Scientist: The target is an EthD domain-containing protein from Bacillaceae: MAKIMVIYQEPKDVAEFKQYYENNHMALVKDVPNVKHAEVNYVSAAMNTDKPYFLTATIEFGSKEQLEDAMQSPAWAKVSEDGQNMMKFLDEPPLLLITE

The starting nanobody is: EVQLVESGGGLVQAGDSLRLSCTASGRLTKSDVVAWFRQAPGKEREFVSVIIRAFSYTDYADSVRGRFSISADSAKNTVYLQMNSLKPEDTAVYYCAVVHILNVRNPRRKEEYDHWGQGTQVTVSS

Computed backbone of the complex, before any changes:
Amino acid sequence: MAKIMVIYQEPKDVAEFKQYYENNHMALVKDVPNVKHAEVNYVSAAMNTDKPYFLTATIEFGSKEQLEDAMQSPAWAKVSEDGQNMMKFLDEPPLLLITE
Amino acid sequence: EVQLVESGGGLVQAGDSLRLSCTASGRLTKSDVVAWFRQAPGKEREFVSVIIRAFSYTDYADSVRGRFSISADSAKNTVYLQMNSLKPEDTAVYYCAVVHILNVRNPRRKEEYDHWGQGTQVTVSS
Repeated sequence: MAKIMVIYQEPKDVAEFKQYYENNHMALVKDVPNVKHAEVNYVSAAMNTDKPYFLTATIEFGSKEQLEDAMQSPAWAKVSEDGQNMMKFLDEPPLLLITE
Repeated sequence: EVQLVESGGGLVQAGDSLRLSCTASGRLTKSDVVAWFRQAPGKEREFVSVIIRAFSYTDYADSVRGRFSISADSAKNTVYLQMNSLKPEDTAVYYCAVVHILNVRNPRRKEEYDHWGQGTQVTVSS
């Protein structure tokens, strides 16, 4: 099992970011191969941090090999490029974690 | 085994620009983490910049942020470091390094990297 976790801080404009993320970015994720599970959670509270964490996204793959194959795909290229498009809404880049 | 070759170093004046190239003998994939480090005489090799294409991610040491820019050309199997507004303090041997994304926890740490180039000298005179 292998996962990609992306953690966003509060955007410049919450409504604008949510509309873009839900309507544009999430649509691109649907085409990524080997995804066993994907979920998006909005943060309602954060403790022991001064960062205004806002949204977590988790993409689960069956193995490290399946995750690597997905990262090489054209569908993933569109997702990662759109991550650059989203930087206009953000003051800080998201955290990117690869987990078991 | 990957071999990395840096080029583009030289002697320049303060305020000038240089573009360094790092070309790999084997194909670099989007899952490769490619970084530039530099080493001034008598000092430890220090982090300069990193690119991770799989996440469209770049990062910079504070001392170079806003002046240096890292990029990649997949067709040429090459990573570039554009160095603008050079200062005498930027004088160093510049190294590129690579590691697979699944084998790195902190891409700023030199100890994380598997393969290194031989380096290219950059000298900035006042």

Colleague: The structures and binding effects here may be plausible, but all are computed rather than measured.

Scientist: Numbering sequentially along each chain, does Ser56Leu in the nanobody's CDR2 compromise recognition of the target?

Colleague: No, predicted recognition is about the same. Ser56 hydrogen-bonds to the target's Ser80 and rests against Ser80 and Gln84. Leucine gives up that bond but extends along the helix to Glu81, while the binder's Ala54 gains a backbone bond to Ser80. These changes may cancel out, and the starting design stays.

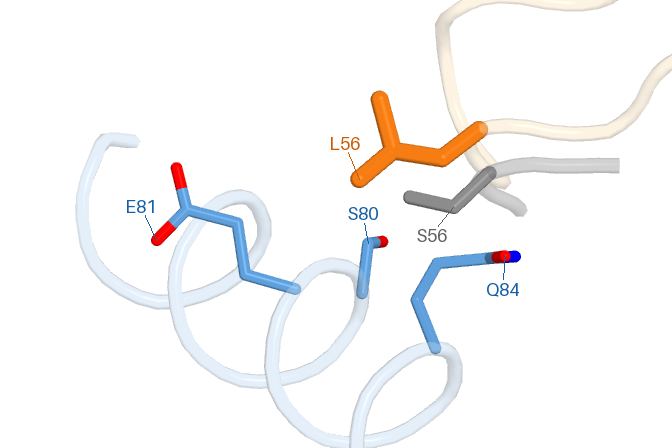
Ser56Leu beside target Ser80, Glu81 and Gln84, with the old side chain gray, the new one orange and target residues blue. In every panel, a dashed line is a polar contact in that particular model; some don't hold up in repeat predictions, and the text doesn't count them.

Scientist: Should I prioritize Phe55Asn, also in CDR2, when choosing which binders to make?

Colleague: No, predicted binding falls sharply. Phe55 sits among the target's Ile4, Trp76, Leu96 and Ile98, and with asparagine the nanobody has no reliable placement. A small polar amide is probably a poor substitute for a ring in such hydrophobic surroundings.

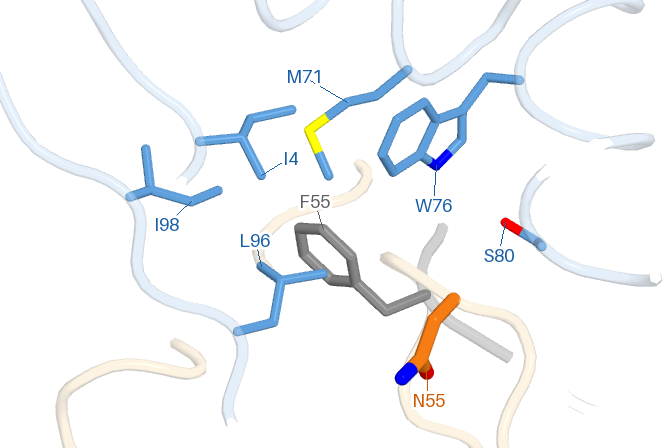
Phe55Asn with target Ile4, Trp76, Leu96 and Ile98.

Scientist: What's the likely effect of His100Asn in CDR3?

Colleague: A gain in predicted binding. Histidine both presses against the target's Glu68 and hydrogen-bonds to it; asparagine keeps just the bond. The binder's Ile101 now reaches target Met71, although Ser56 lies less snugly against Ser80. The compact amide may let the loop settle better. This becomes the best design so far, and Asn100 carries forward.

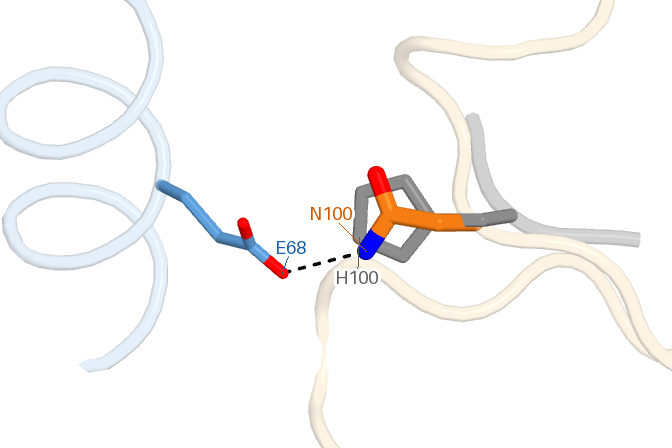
His100Asn beside target Glu68.

Scientist: Is binding preserved with Ser31Val in CDR1 together with Phe55Trp?

Colleague: Yes, essentially preserved in the prediction. In the best design so far, Ser31 hydrogen-bonds to the target's Glu68 and Gln72 and touches Met71. Valine lies against Met71 and Gln72 without those bonds, and the binder's Lys30 loses its backbone bond to Gln72. Tryptophan retains the ring's contacts with Trp76, Leu96 and Ile98, trading Met71 for Ile4. Both swaps may be tolerated, or one may offset the other. Neither is kept.

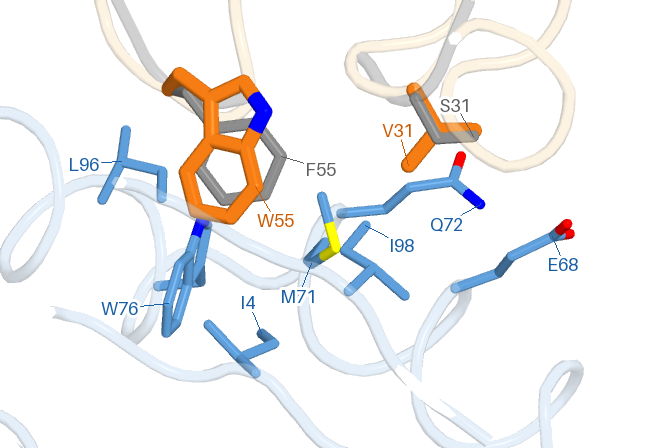
Ser31Val and Phe55Trp with target Ile4, Glu68, Met71, Gln72, Trp76, Leu96 and Ile98.

Scientist: Is Phe55Tyr with Asn100Arg harmful or helpful?

Colleague: Very harmful, according to the predictions, and no trustworthy binding arrangement emerges. Tyrosine would bring a hydroxyl into the hydrophobic patch around target Trp76. Arginine could in principle pair with Glu68, but it is much longer than the asparagine bonded there. Either could be responsible.

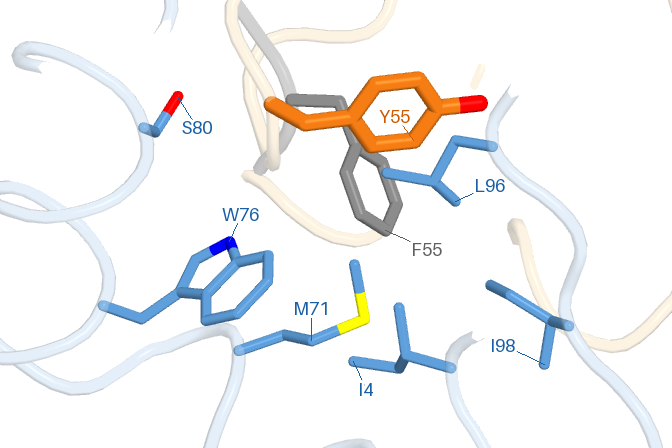
Phe55Tyr with target Met71, Trp76, Leu96 and Ile98.

Scientist: How does Leu102Glu in CDR3 look for binding?

Colleague: Poor; predicted binding deteriorates badly, and the nanobody's position becomes uncertain. Leu102 rests against the target's Lys64 and Ile98. The lysine might seem to invite a negative charge, but glutamate would also lie near Ile98 and the acidic Glu65 and Glu68. I infer that this spot needs a nonpolar side chain more than a salt bridge.

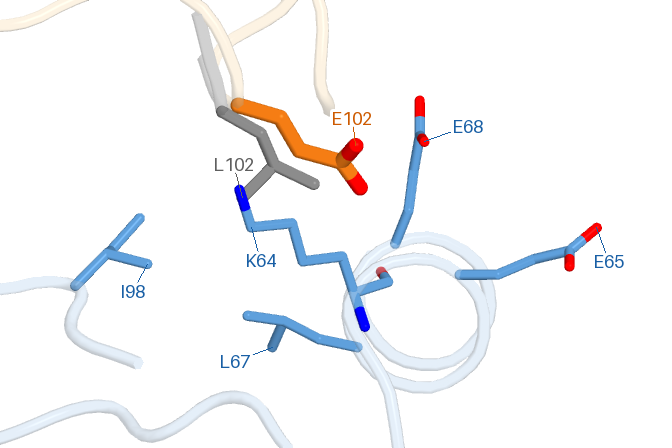
Leu102Glu laid onto the earlier design's pose, with target Lys64, Glu65, Leu67, Glu68 and Ile98.

Scientist: Does the CDR2 pair Arg53Gln and Phe55Met compromise recognition?

Colleague: Yes, modelled recognition is severely compromised. Neither arginine nor glutamine at 53 makes a lasting target contact. Met55 still meets Met71, Trp76 and Leu96, but both it and the binder's Leu102 lose touch with Ile98. A flexible chain may fill this space less well than a flat ring, though the glutamine could contribute indirectly.

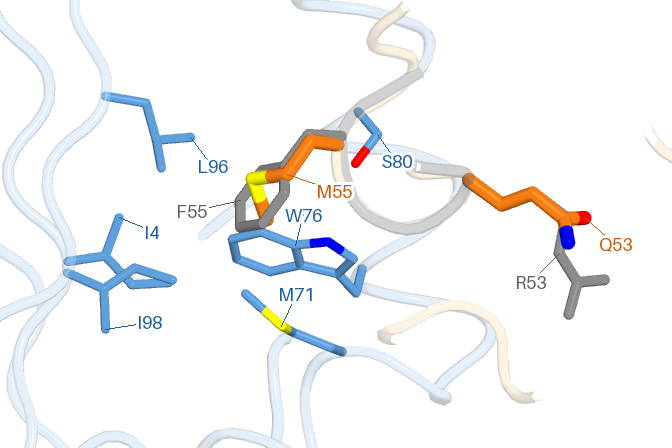
Arg53Gln and Phe55Met with target Met71, Trp76, Leu96 and Ile98.

Scientist: Should I put Ser31Arg high on my list?

Colleague: No, move it well down; predicted binding drops steeply, with no dependable fit to the target. Serine bonds to Glu68 and Gln72 at close range. Arginine is probably too large for that space, despite its favorable charge for Glu68.

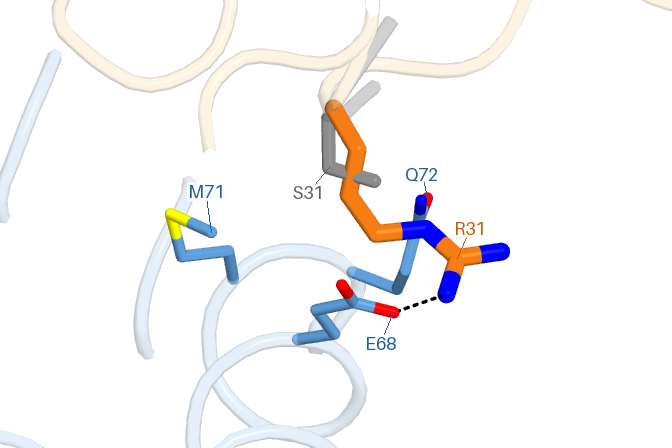
Ser31Arg with target Glu68, Met71 and Gln72.

Scientist: What should I expect from Asn100Ser with Asn106Phe, both in CDR3?

Colleague: Likely a large loss in computed binding, and the complex cannot be modelled with confidence. Serine may be too short to replace asparagine's bond to target Glu68. Asn106 has no regular target contact, so phenylalanine there might act through the loop's shape. This design can't separate the two.

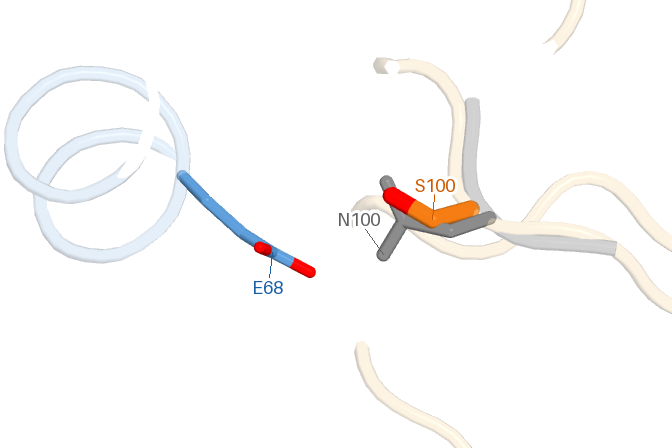
Asn100Ser beside target Glu68.

Scientist: Is binding preserved in the Arg53Met variant?

Colleague: Yes, predicted binding is about level. Like arginine, methionine stays clear of the target. Nearby, the binder's Lys30 gains contact with Met71 and Ala54 with Trp76, while Phe55 slips away from Met71 and Ile98. The charge at 53 appears dispensable, but there is no gain to carry forward.

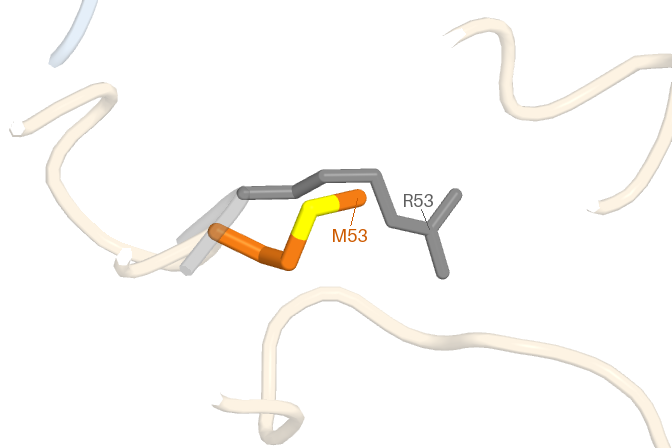
Arg53Met, with no target residue close enough to be drawn.

Scientist: Is Asn100Ser on its own harmful or helpful?

Colleague: Harmful, apparently: predicted binding falls. Where asparagine hydrogen-bonds to target Glu68, serine only grazes it, which suggests that reach matters as well as polarity. The drop is smaller than with Asn106Phe alongside, so that swap probably added damage of its own.

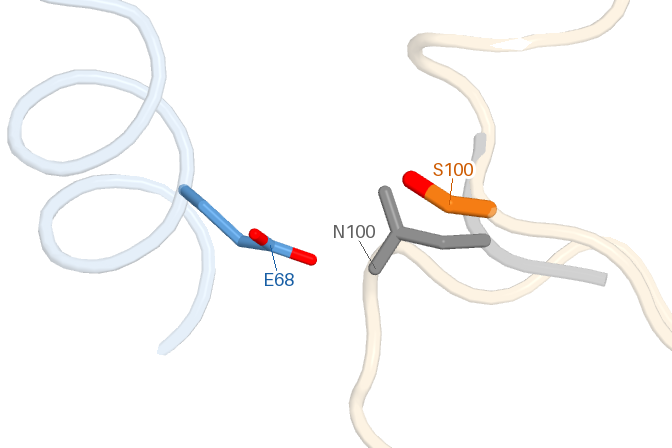
Asn100Ser with target Glu68.

Scientist: How does Ala54Met with Phe55Tyr look?

Colleague: Very poor for predicted binding, with no convincing docked structure. Ala54 touches the target's Met71 while its backbone bonds to Trp76 and Ser80, so a longer side chain could disturb a close fit. Both designs containing Tyr55 fare badly, which casts suspicion on its hydroxyl, but each carries another swap.

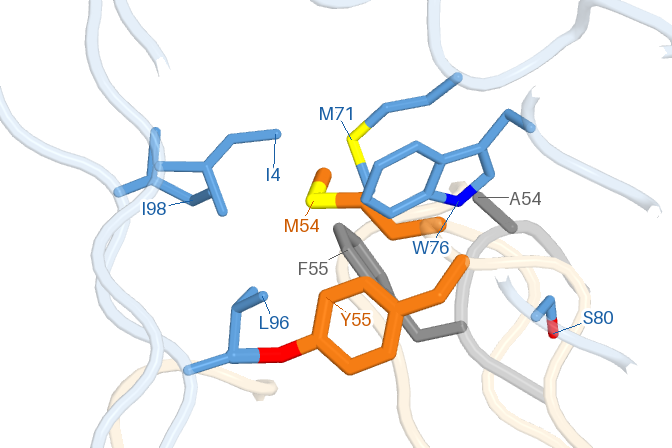
Ala54Met and Phe55Tyr with target Met71, Trp76, Ser80, Leu96 and Ile98.

Scientist: Does Arg53Lys with Ala54Pro compromise recognition?

Colleague: Yes, predicted recognition is weaker. Lys53 just brushes the target's Ser80, and Pro54 keeps alanine's contact with Met71 and its backbone bonds to Trp76 and Ser80. The binder's Lys30 does lose its backbone bond to Gln72, but that also happens without penalty in the Val31 and Trp55 design. The contacts don't really explain this decline.

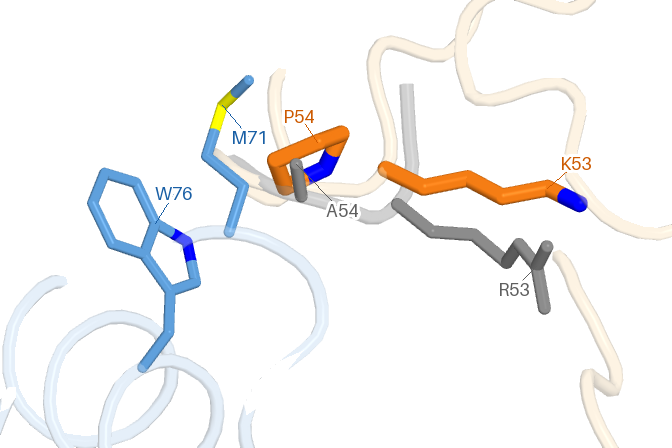
Ala54Pro and Arg53Lys with target Met71 and Trp76.

Scientist: Is Ser31Phe with Arg53Val worth prioritizing?

Colleague: No, binding is predicted to fall a long way, and the nanobody finds no settled position. Phenylalanine cannot make serine's bonds to target Glu68 and Gln72, and its bulk may crowd the helix, as arginine's might. Val53 replaces a residue with no stable target contact, but could still alter CDR2, so the blame is uncertain.

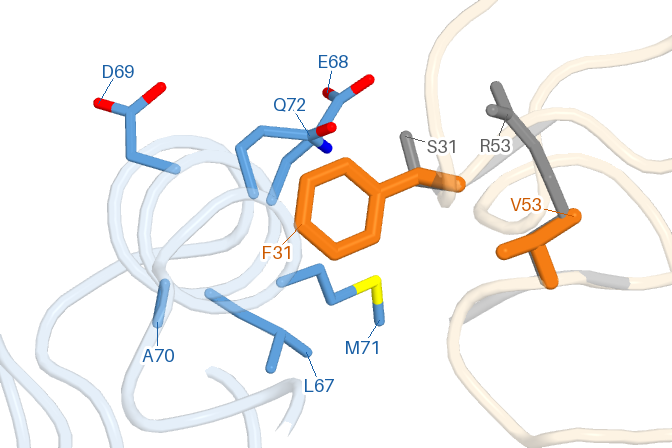
Ser31Phe and Arg53Val laid onto the earlier design's pose, with target Glu68, Met71 and Gln72.

Scientist: What's the likely effect of Ser56Leu together with Pro107Leu in CDR3?

Colleague: A large gain in predicted binding. Leu56 exchanges serine's hydrogen bonds to target Ser80 for broader contact along Ser80, Glu81 and Gln84, whose carbon atoms can support a nonpolar side chain. Position 107 has no sustained target contact before or after, though removing proline could change how the loop sits. Ser56Leu alone makes little difference in the starting design, so the gain may come from Leu107 or from the combination, including Asn100. Both swaps carry forward in what is now the best design so far.

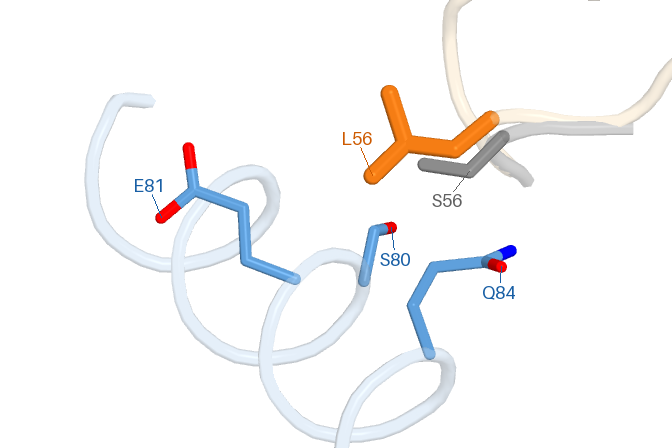
Ser56Leu with target Ser80, Glu81 and Gln84.

Scientist: Is binding preserved with Lys30Leu in CDR1 plus Ala54Tyr?

Colleague: No, it's greatly reduced in the prediction, and the binding geometry is unresolved. Lys30 lies against the target's Gln72 and bonds to it through the backbone, which leucine could in principle also do. Tyrosine adds considerable bulk where Ala54 approaches Met71 and Trp76. Crowding is plausible, but neither swap is isolated.

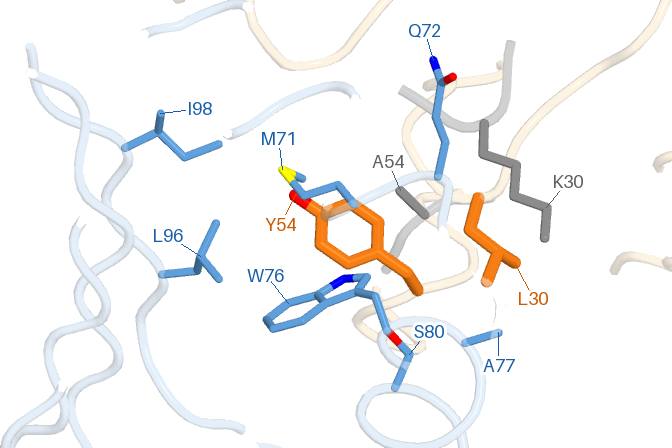
Ala54Tyr and Lys30Leu with target Met71, Gln72, Trp76 and Ser80.

Scientist: Is Ala54Trp with Asn100His harmful or helpful?

Colleague: Strongly harmful, going by predicted binding. Trp54 keeps the backbone bonds and the Met71 contact, and also reaches the target's Leu67, Glu68 and Ile98. His100 still bonds to Glu68. However, the binder's Lys30 loses its hold on Gln72, and Ser31 no longer touches Met71. The large ring may win its contacts by displacing CDR1, while histidine undoes an earlier improvement, so both could contribute.

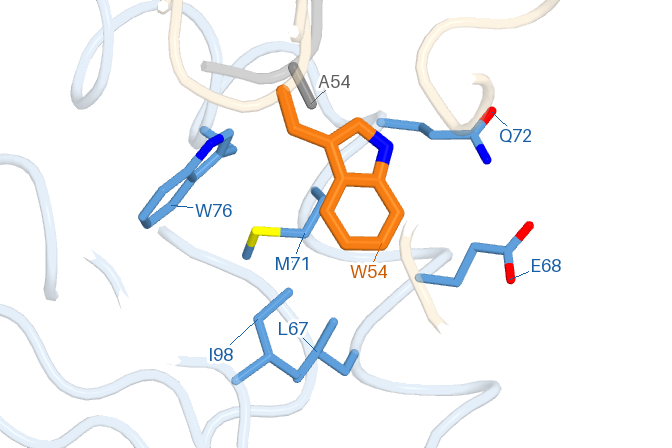
Ala54Trp with target Leu67, Glu68, Met71, Trp76 and Ile98.

Scientist: How does Phe55Leu with Leu56Val look for binding?

Colleague: Poor; computed binding deteriorates greatly. Leu55 retains the target's Trp76 and Leu96 but loses Met71. Val56 stays against Ser80 and Gln84 and gains a backbone bond to Gln84, yet falls short of Glu81. The binder's Lys30 also loosens against Gln72. Both side chains remain hydrophobic but shrink, which suggests that filling the space matters, though their shares of the loss are unknown.

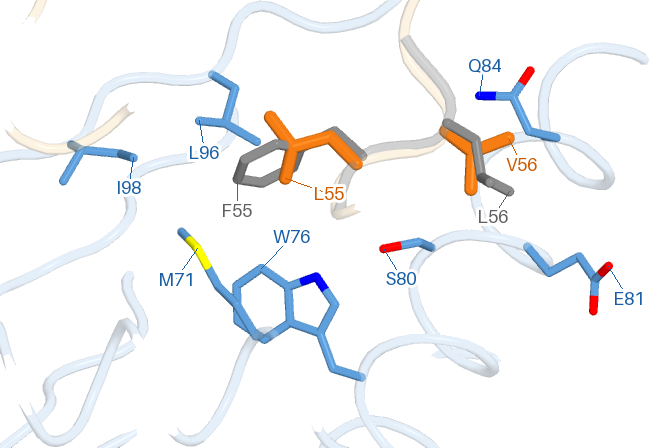
Phe55Leu and Leu56Val with target Met71, Trp76, Ser80, Glu81, Gln84 and Leu96.

Scientist: Which design comes out best overall?

Colleague: The one carrying Ser56Leu, His100Asn and Pro107Leu. It is predicted to bind far better than the start, with a confidently modelled interface. Its sequence is: EVQLVESGGGLVQAGDSLRLSCTASGRLTKSDVVAWFRQAPGKEREFVSVIIRAFLYTDYADSVRGRFSISADSAKNTVYLQMNSLKPEDTAVYYCAVVNILNVRNLRRKEEYDHWGQGTQVTVSS

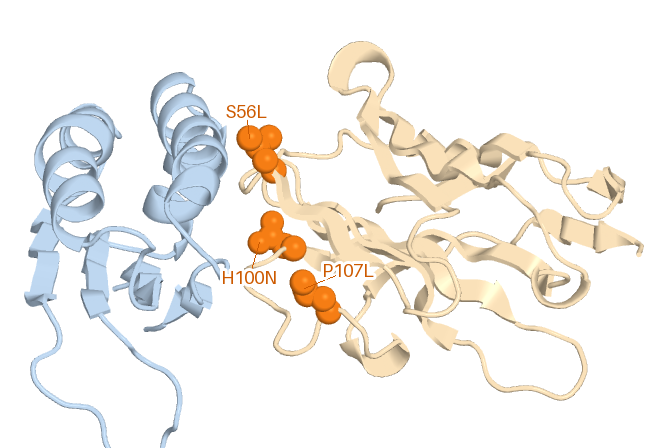
The whole final complex, with the target pale blue, the binder pale orange and the side chains that differ from the start as orange spheres.

Scientist: So what does this target want from a binder?

Colleague: The predictions favor hydrophobic side chains that fit its helices and adjoining strand, supported by short polar ones. At binder position 55 they favor phenylalanine against target Met71, Trp76 and Leu96, with tryptophan possibly tolerated. Ile101 and Leu102 cover Ile98, reaching Met71 and Lys64 respectively. Leu56 lies along Ser80, Glu81 and Gln84, and its predicted advantage appears only alongside Asn100 and Leu107.

For polar contacts, they favor asparagine at 100, over histidine or serine, to bond with Glu68. Ser31 bonds to Glu68 and Gln72, and the backbone of Lys30 to Gln72. A small Ala54 fits against Met71 while its backbone bonds to Trp76 and Ser80.

They argue most directly against asparagine at 55, glutamate at 102, arginine at 31 and serine at 100. From paired swaps, and so less certainly, they also discourage bulky residues at 31 and 54, and tyrosine, methionine or leucine at 55.